Target, homoserine kinase from Verrucomicrobiota: MALRPVTVRVPGTTANLGSGFDTLGIALGLHNRVRVTPTGRRGIAITSPLAPDAIEGATRMVAESARLFFRRTRSTPFGFDLHVAGDVPVARGLGSSTTVQLGCVAALNAIGGAGLAREALFDLVHELEGHPDNAAPATFGGFAVAGPVGKGARVLRFKVPAAARFVTLIPRFEVKTSDARRLLPAQYSKADLVHSLNRVALVTAAFAAGDLGALRGLFDDRVHQPYRAPLVPGLDRVIRAGVKAGAVGGWLSGSGSTIICLATENAAAVARAMQSRLKDSEVRILAPDAAGCVVEK

Starting design, an 84-residue minibinder: MKLILKYIGKKGQRMTLTIEEDDKNFYNDILNFLFVIAKDVKDDPKKFKKIKKLAKKVFKFAVKDGKISKRREEIYRHVFKAMF

Predicted structure:
């Protein structure tokens, strides 16, 4: 039986939402399309137009994803080309690597007929990344609360109110996740721990209740943002400008460099205010994505 | 008074930050801007050493004049160690 190309649409994501480090994430109305084309030859090639050093890294990531998929499903491996197109910028804290990994395994699943449900595809990407905060919303859509339980992860999902607008300021500078994680301390005080538990619980409850107004003042993180701010000059200034213009709050998206403010009204004014503080940037006003990962024909 | 900080990275990426001199985040913004430059030039030992030296001077001045909170001082001490 001839193997056919498959395209998978995967949303970008914003993770952490302040103190929700490695736990909270939201799927955004910003997408990549991952096309996997079986070749009949051994090996994997990235056919997207990328710089040579980006191609090498992407190839390793795709090869690792494919090896895990074939091993876990006990499927006969096959060679393929992989092409990524779309809107999710690389190394900006919007889940670009997650879209490639999830798109890859979802495409291989569809091509080979391995029959994995979305939960199993999520499990593969969670294993590859080591944390569920991008993988969960990318797979399932919406607002996701996820954490390790046993050998896997538990995911609870909630709708994001349709009025939510994610005013997304994307600086020109990249931040690698590994660089951003290396800046975090090994230990935290009890006071910072308790503060973080309080904030994660309140943010989660506000989203679960669909009460975006209750989020005001809850994004003052003590876990990662203060330590990562040196990688994102103007972070606090941009967020303050957005909030002054009417945003509910703002945060560093994932490990950065993207800065997001949540607005329920006047998103254009919020966008202008944020960009006035860091002008060499792109600003997008994004709706939430409810669909998550979708196999297209 | 506004201060405009500009940097063009080795990949041609631009960063322009506008800050106010009397803003309580003034020194934080300058330090964070210098850290991004330091990271971008880490493969050039001469430039890296120069930026590291400048960042340390700004930090030392900000601490001595009481321009950085105790909490931010602790964070920067950690970040200096992790980055340099």
């Amino acid at each position: 039986m001839a193997l056919r190309p498959v395209t998978v649409r995967v949303p970008g994501t914003t993770a952490n939402l302040g103190s929700g480090f490695d736990t909270l994430g939201i799927a955004l109305g910003l997408h990549n399309r991952v096309r996997v084309t079986p070749t009949g030859r051994r090996g994997i090639a990235i056919t997207s137009p990328l710089a040579p050093d980006a191609i090498e890294g992407a190839t390793r990531m795709v090869a690792e994803s494919a090896r895990l998929f074939f091993r876990r499903t006990r499927s006969t491996p096959f060679g393929f080309d992989l092409h990524v197109a779309g809107d999710v910028p690389v190394a900006r804290g919007l889940g670009s690597s997650t879209t490639v990994q999830l798109g890859c395994v979802a495409a291989l699943n569809a091509i080979g007929g391995a029959g994995l449900a979305r939960e199993a595809l999520f499990d593969l990407v969670h294993e590859l990344e080591g944390h569920p905060d991008n993988a969960a919303p990318a797979t399932f859509g919406g607002f996701a609360v996820a954490g390790p339980v046993g050998k896997g992860a538990r995911v609870l999902r909630f709708k994001v109110p349709a009025a939510a607008r994610f005013v997304t300021l994307i600086p020109r500078f990249e931040v690698k996740t590994s660089d951003a994680r290396r800046l975090l301390p090994a230990q935290y005080s009890k006071a910072d721990l308790v503060h973080s538990l309080n904030r994660v619980a309140l943010v989660t409850a506000a989203f679960a209740a669909g009460d975006l107004g209750a989020l005001r003042g809850l994004f003052d993180d003590r876990v990662h943002q203060p330590y990562r701010a040196p990688l994102v000059p103007g972070l606090d200034r941009v967020i303050r400008a957005g909030v002054k213009a009417g945003a509910v709050g703002g945060w560093l998206s994932g490990s950065g460099s993207t800065i997001i403010c949540l607005a329920t009204e006047n998103a254009a004014a919020v966008a202008r205010a944020m960009q006035s503080r860091l002008k060499d940037s792109e600003v997008r006003i994004l709706a939430p994505d409810a669909a998550g990962c979708v196999v297209e024909k | 008074m506004k201060l405009i900080l500009k940097y063009i990275g080795k990949k041609g990426q631009r960063m322009t930050l506008t800050i106010e001199e009397d803003d309580k985040n003034f020194y934080n913004d300058i330090l964070n801007f210098l850290f991004v430059i330091a990271k971008d030039v880490k493969d050039d030992p001469k430039k890296f050493k120069k930026i590291k030296k400048l960042a340390k001077k700004v930090f030392k001045f900000a601490v001595k004049d009481g321009k950085i909170s105790k909490r931010r001082e602790e964070i920067y001490r950690h970040v200096f160690k992790a980055m340099f």

The target site centered on a nonpolar patch formed by Phe173, Pro230, Leu231 and Pro233, bordered by charged residues including Asp179, Arg237 and Arg277. The binder met it mainly with strand 2, the following loop, and helices 1 and 3. Every structure here was predicted, and every outcome was inferred from those predictions rather than measured. Each substitution was made in the working design, the best binder up to that point.

## Design 1: Met15→His

Met15, on binder strand 2, rested against the target's Phe173 and Pro233. Put simply, histidine was predicted to make the binder stick less tightly, and the starting design stayed.

His15 kept Phe173 but lost Pro233, and neighboring Thr16 lost its hydrogen bonds to target Asp280. Flexible, nonpolar methionine probably fitted this patch better than a polar ring.

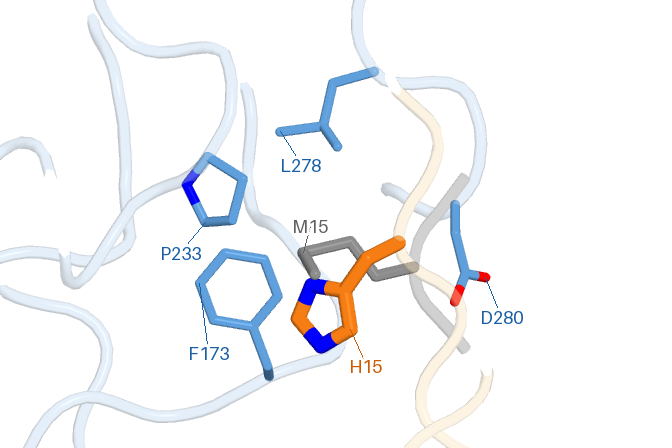
Met15→His near target Phe173, Pro233, Leu278 and Asp280, with the old side chain gray, the new one orange and target residues blue. The close-ups each come from a single predicted structure, whose polar contacts are dashed; the description keeps to bonds found in a majority of the models.

## Design 2: Lys39→Leu

Lys39, on binder helix 1, formed a salt bridge with target Asp179 and touched Leu231. Tighter binding was computed for leucine, and this became the working design.

Leu39 retained the Leu231 contact, while binder Lys42 took over the salt bridge and binder Tyr76 reached target Pro230. A nonpolar side chain may have suited Leu231 better, with Asp179 still paired.

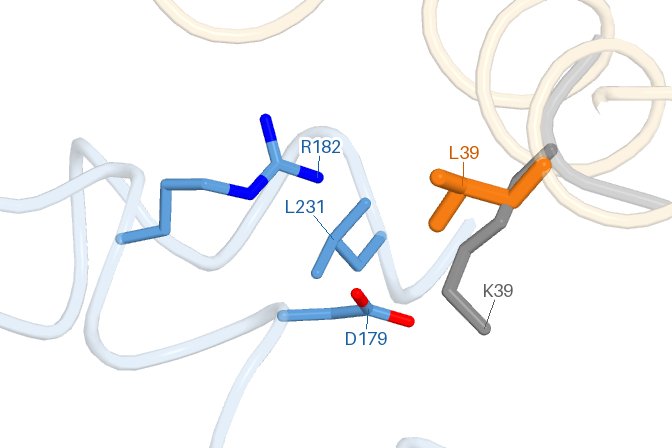
Lys39→Leu near target Asp179, Arg182 and Leu231.

## Design 3: Leu39→Tyr

Binder Leu39 touched only Leu231 on the target. Tyrosine was modeled as a probable improvement and was carried forward.

Tyr39 lay against target Leu231 and Asp179, hydrogen bonding to Asp179 and the Lys176 backbone. A ring tipped with a hydroxyl plausibly served both the nonpolar and polar parts of this spot. Elsewhere, binder Thr18 gained a backbone hydrogen bond with target Arg277, while the binder's Asn32 bond to target Ala229 and its Tyr76 contact were lost.

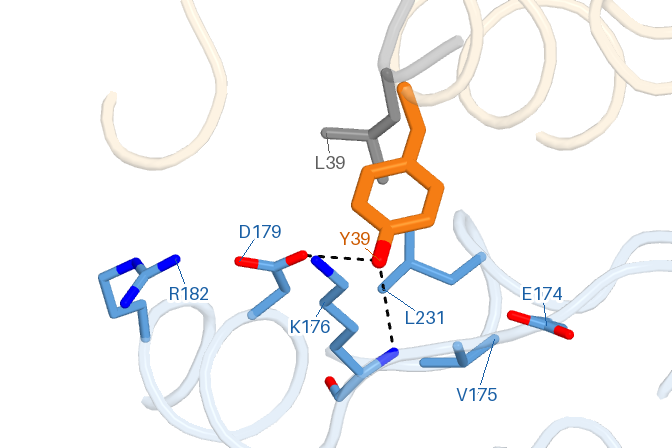
Leu39→Tyr near target Val175, Lys176, Asp179 and Leu231.

## Design 4: Lys53→Arg

Lys53, on binder helix 2, had no lasting contact with the target. With arginine, the binder was predicted to stick about as before, so the working design stayed.

Arg53 also made no contact, as expected for an exchange of positive residues away from the interface.

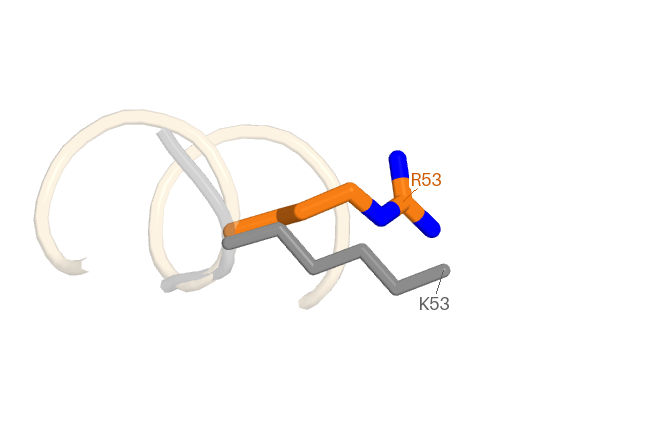
Lys53→Arg, with no target residue close enough to draw.

## Design 5: Phe26→Leu and Asn28→Pro

Early in binder helix 1, Phe26 grazed target Arg237, and Asn28 had no regular target partner. The pair gave tighter computed binding, and both substitutions joined the working design.

Leu26 still only brushed Arg237, and Pro28 stayed off the target. Elsewhere, binder Thr16, Leu17 and Val36 gained contacts with target Lys279, Leu278 and Phe173, respectively, while Thr16 lost a backbone hydrogen bond to target Asp280. The binder may have settled differently, but neither substitution could be credited alone.

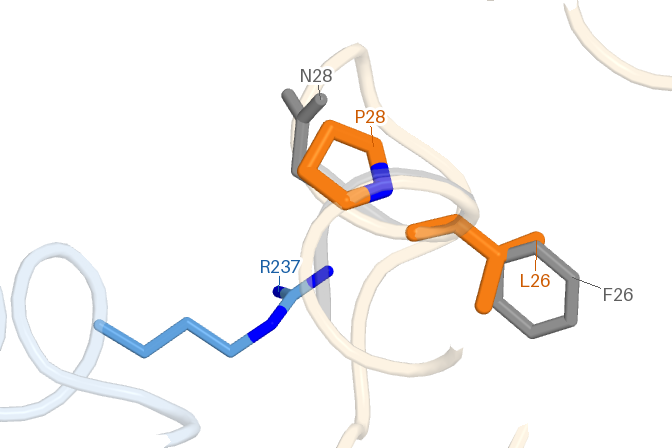
Phe26→Leu and Asn28→Pro, shown with target Arg237.

## Design 6: Thr18→Glu

Thr18, on binder strand 2, was hydrogen bonded backbone to backbone with target Arg277. The prediction for glutamate was a probable impairment, and it was dropped.

Glu18 preserved that bond and added a salt bridge to target Lys279, but binder Leu17 lost target Leu278. Exposed salt bridges compete with water, so this one may not have repaid the lost packing.

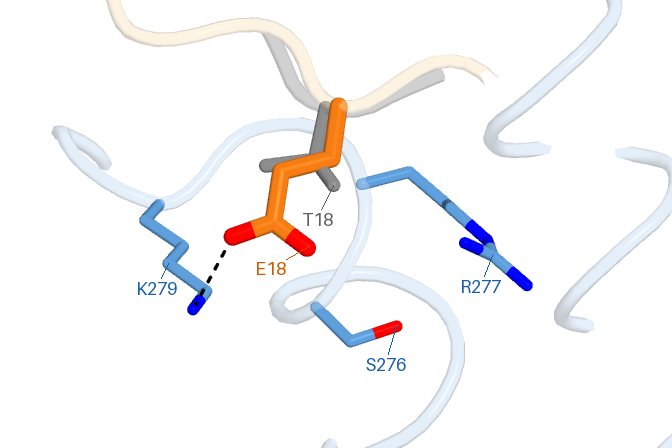
Thr18→Glu near target Ser276, Arg277 and Lys279.

## Design 7: Asn32→Met

Asn32, on binder helix 1, nestled against target Pro230 and Pro233 and had regained its hydrogen bond to the Ala229 backbone. Methionine was predicted to make the binder stick far less tightly, so Asn32 remained.

The binder could not be placed reliably, leaving no new contacts to interpret. A longer side chain unable to donate that hydrogen bond may have disrupted a close fit.

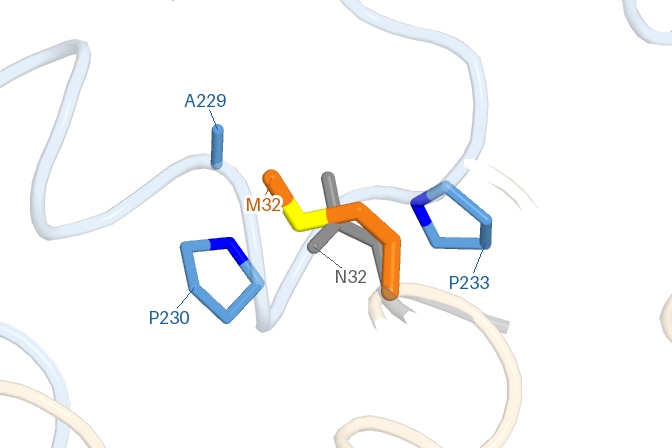
Asn32→Met, shown with target Ala229, Pro230 and Pro233.

## Design 8: Val41→Asn

Val41, on binder helix 1, did not consistently touch the target. Computed binding was essentially unaltered with asparagine, and valine was retained.

Asn41 likewise stayed off the target, which probably explained the tolerance. Binder Val79 gained a contact with target Tyr227 without evident benefit.

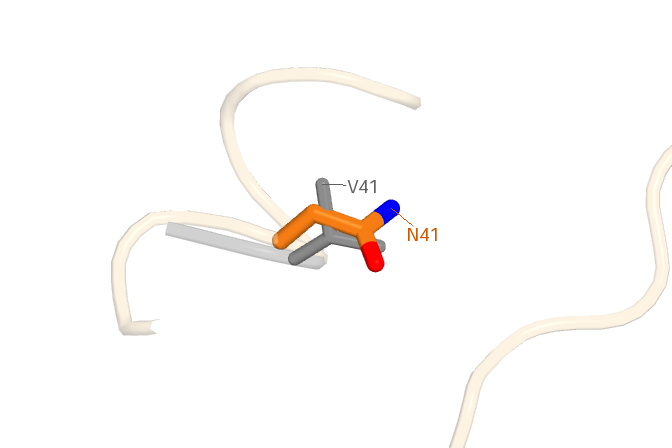
Val41→Asn, with no target residue near enough to show.

## Design 9: Tyr39→Ile and Ala82→Gly

Binder Tyr39 touched target Val175, Asp179 and Leu231 and hydrogen bonded to Lys176 and Asp179. Ala82, on binder helix 3, leaned on target Leu183. Together, the substitutions were modeled as a probable setback, and neither was kept.

Ile39 merely skimmed Leu231, as Gly82 did Leu183, and binder Lys42 lost its salt bridge. These losses apparently outweighed new bonds from binder Arg14 to target Arg172 and Asp280, though each substitution's share was unknown.

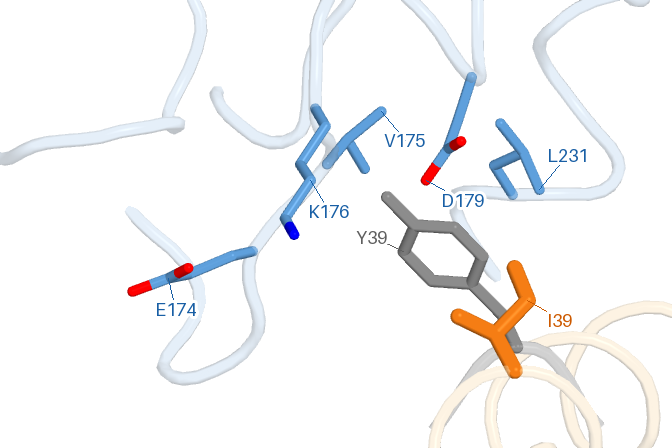
Tyr39→Ile near target Val175, Lys176, Asp179 and Leu231.

## Design 10: Ala82→Val

Binder Ala82 offered its methyl group to target Leu183. In short, valine was expected to leave the binder sticking about as tightly, and alanine stayed.

Val82 reached target Arg182 as well as Leu183. Valine's poorer fit to helices may have offset the added contact.

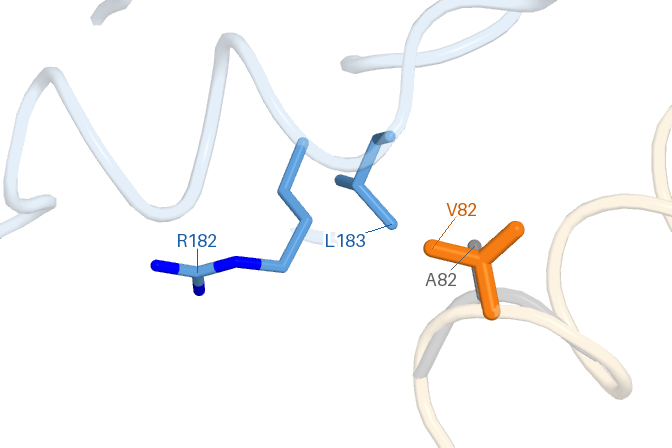
Ala82→Val near target Arg182 and Leu183.

## Design 11: Lys24→Pro

Lys24, in the binder loop before helix 1, made no persistent target contact. Weaker binding was computed for proline, which was set aside.

Pro24 made no contact either. Binder Thr16 and Leu17 lost their packing against target Lys279 and Leu278, although Thr16 recovered its backbone bond to target Asp280. Proline's restricted backbone may have shifted the strand by altering the loop.

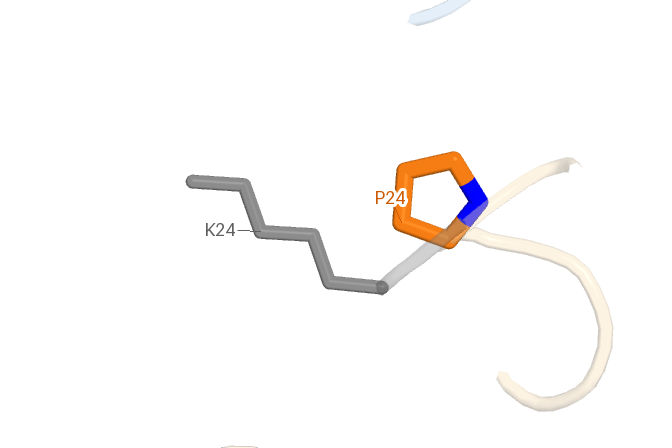
Lys24→Pro, with no target residue within drawing range.

## Design 12: Asp29→His and Phe33→Val

On binder helix 1, Asp29 formed a salt bridge with target Arg237, and Phe33 covered target Pro233. The pair was predicted to be a large impairment, and the working design stood.

His29 hydrogen bonded to Arg237 in place of the salt bridge, Val33 hardly reached Pro233, and binder Met15 also lost Pro233. The missing charge, the reduced bulk or both could have been responsible.

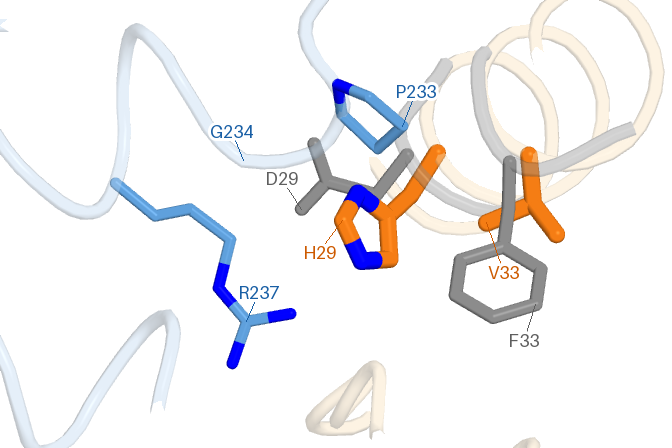
Asp29→His and Phe33→Val near target Pro233, Gly234 and Arg237.

## Design 13: Gly66→Lys

Gly66 sat in a binder loop with no sustained target contact. With lysine, the binder was predicted to hold on much as before, and glycine was kept.

Lys66 found no target partner, so its charge probably had little to contribute.

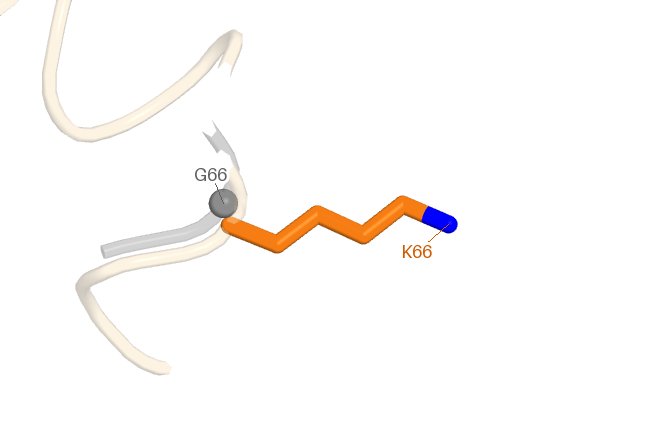
Gly66→Lys, with no target residue close enough to appear.

## Design 14: Glu20→Pro

Glu20, just after binder strand 2, formed a salt bridge with target Arg277. Far weaker binding was computed for proline, and Glu20 stayed.

Pro20 only brushed target Arg237 and Arg277, and the packing gained in design 5 disappeared. Removing the charge while constraining the backbone probably unsettled more than the loop itself.

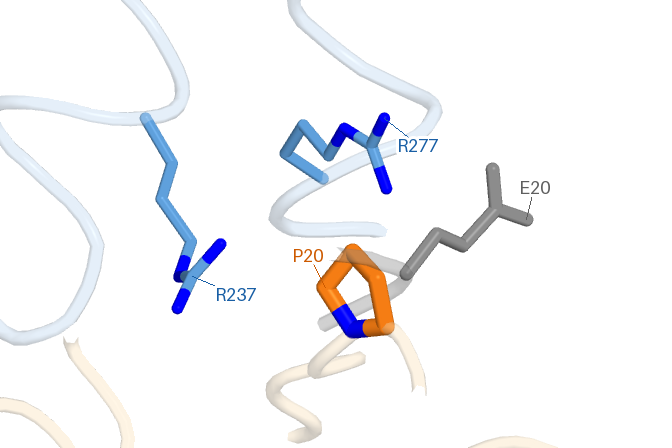
Glu20→Pro near target Arg237 and Arg277.

## Design 15: Tyr39→Lys

This substitution restored the starting residue where binder Tyr39 engaged target Val175, Lys176, Asp179 and Leu231. The prediction pointed to a large impairment, and tyrosine was retained.

Lys39 only grazed target Glu174, Asp179 and Leu231, without its original salt bridge, and binder Gln13 and Thr16 lost packing contacts. This supported the inference that tyrosine's ring and hydroxyl suited the spot better than a flexible, charged chain.

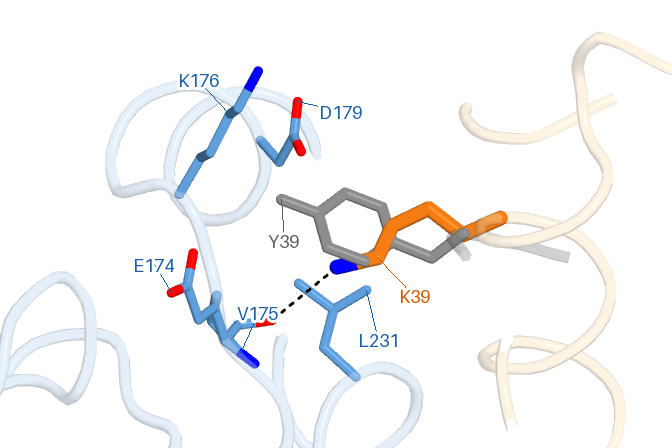
Tyr39→Lys near target Glu174, Val175, Lys176, Asp179 and Leu231.

## The final design

Design 5 was the best overall, carrying Phe26→Leu, Asn28→Pro and Lys39→Tyr. It was predicted to bind far better than the start, with a confidently modeled interface.

Final sequence: MKLILKYIGKKGQRMTLTIEEDDKNLYPDILNFLFVIAYDVKDDPKKFKKIKKLAKKVFKFAVKDGKISKRREEIYRHVFKAMF

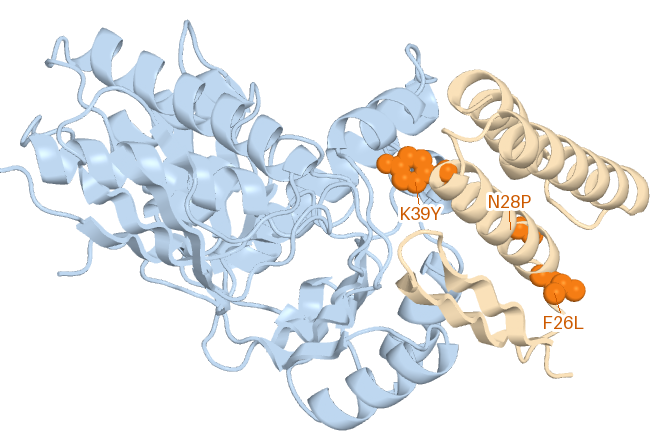
The final complex, with the target pale blue, the binder pale orange and side chains that differ from the start as orange spheres.

## What this target wants

The predictions favored tyrosine at binder position 39, combining packing against target Val175 and Leu231 with hydrogen bonds to Lys176 and Asp179. Around target Pro233, they favored the binder's nonpolar Met15 and compact, hydrogen-bonding Asn32. They also favored acidic binder residues facing the target's arginines: Glu20 and probably Asp29, which was tested only together with bulky Phe33. Binder Leu26 and Pro28 were favored as a pair, with strand 2 lying along target Arg277 to Asp280.

The predictions argued against proline at binder positions 20 and 24, histidine at 15, glutamate at 18, methionine at 32 and lysine at 39. The substitutions tried at 41, 53 and 66, and valine at 82, made little difference. Added contacts alone did not ensure better predicted binding, particularly when strand 2 lost its packing against the target.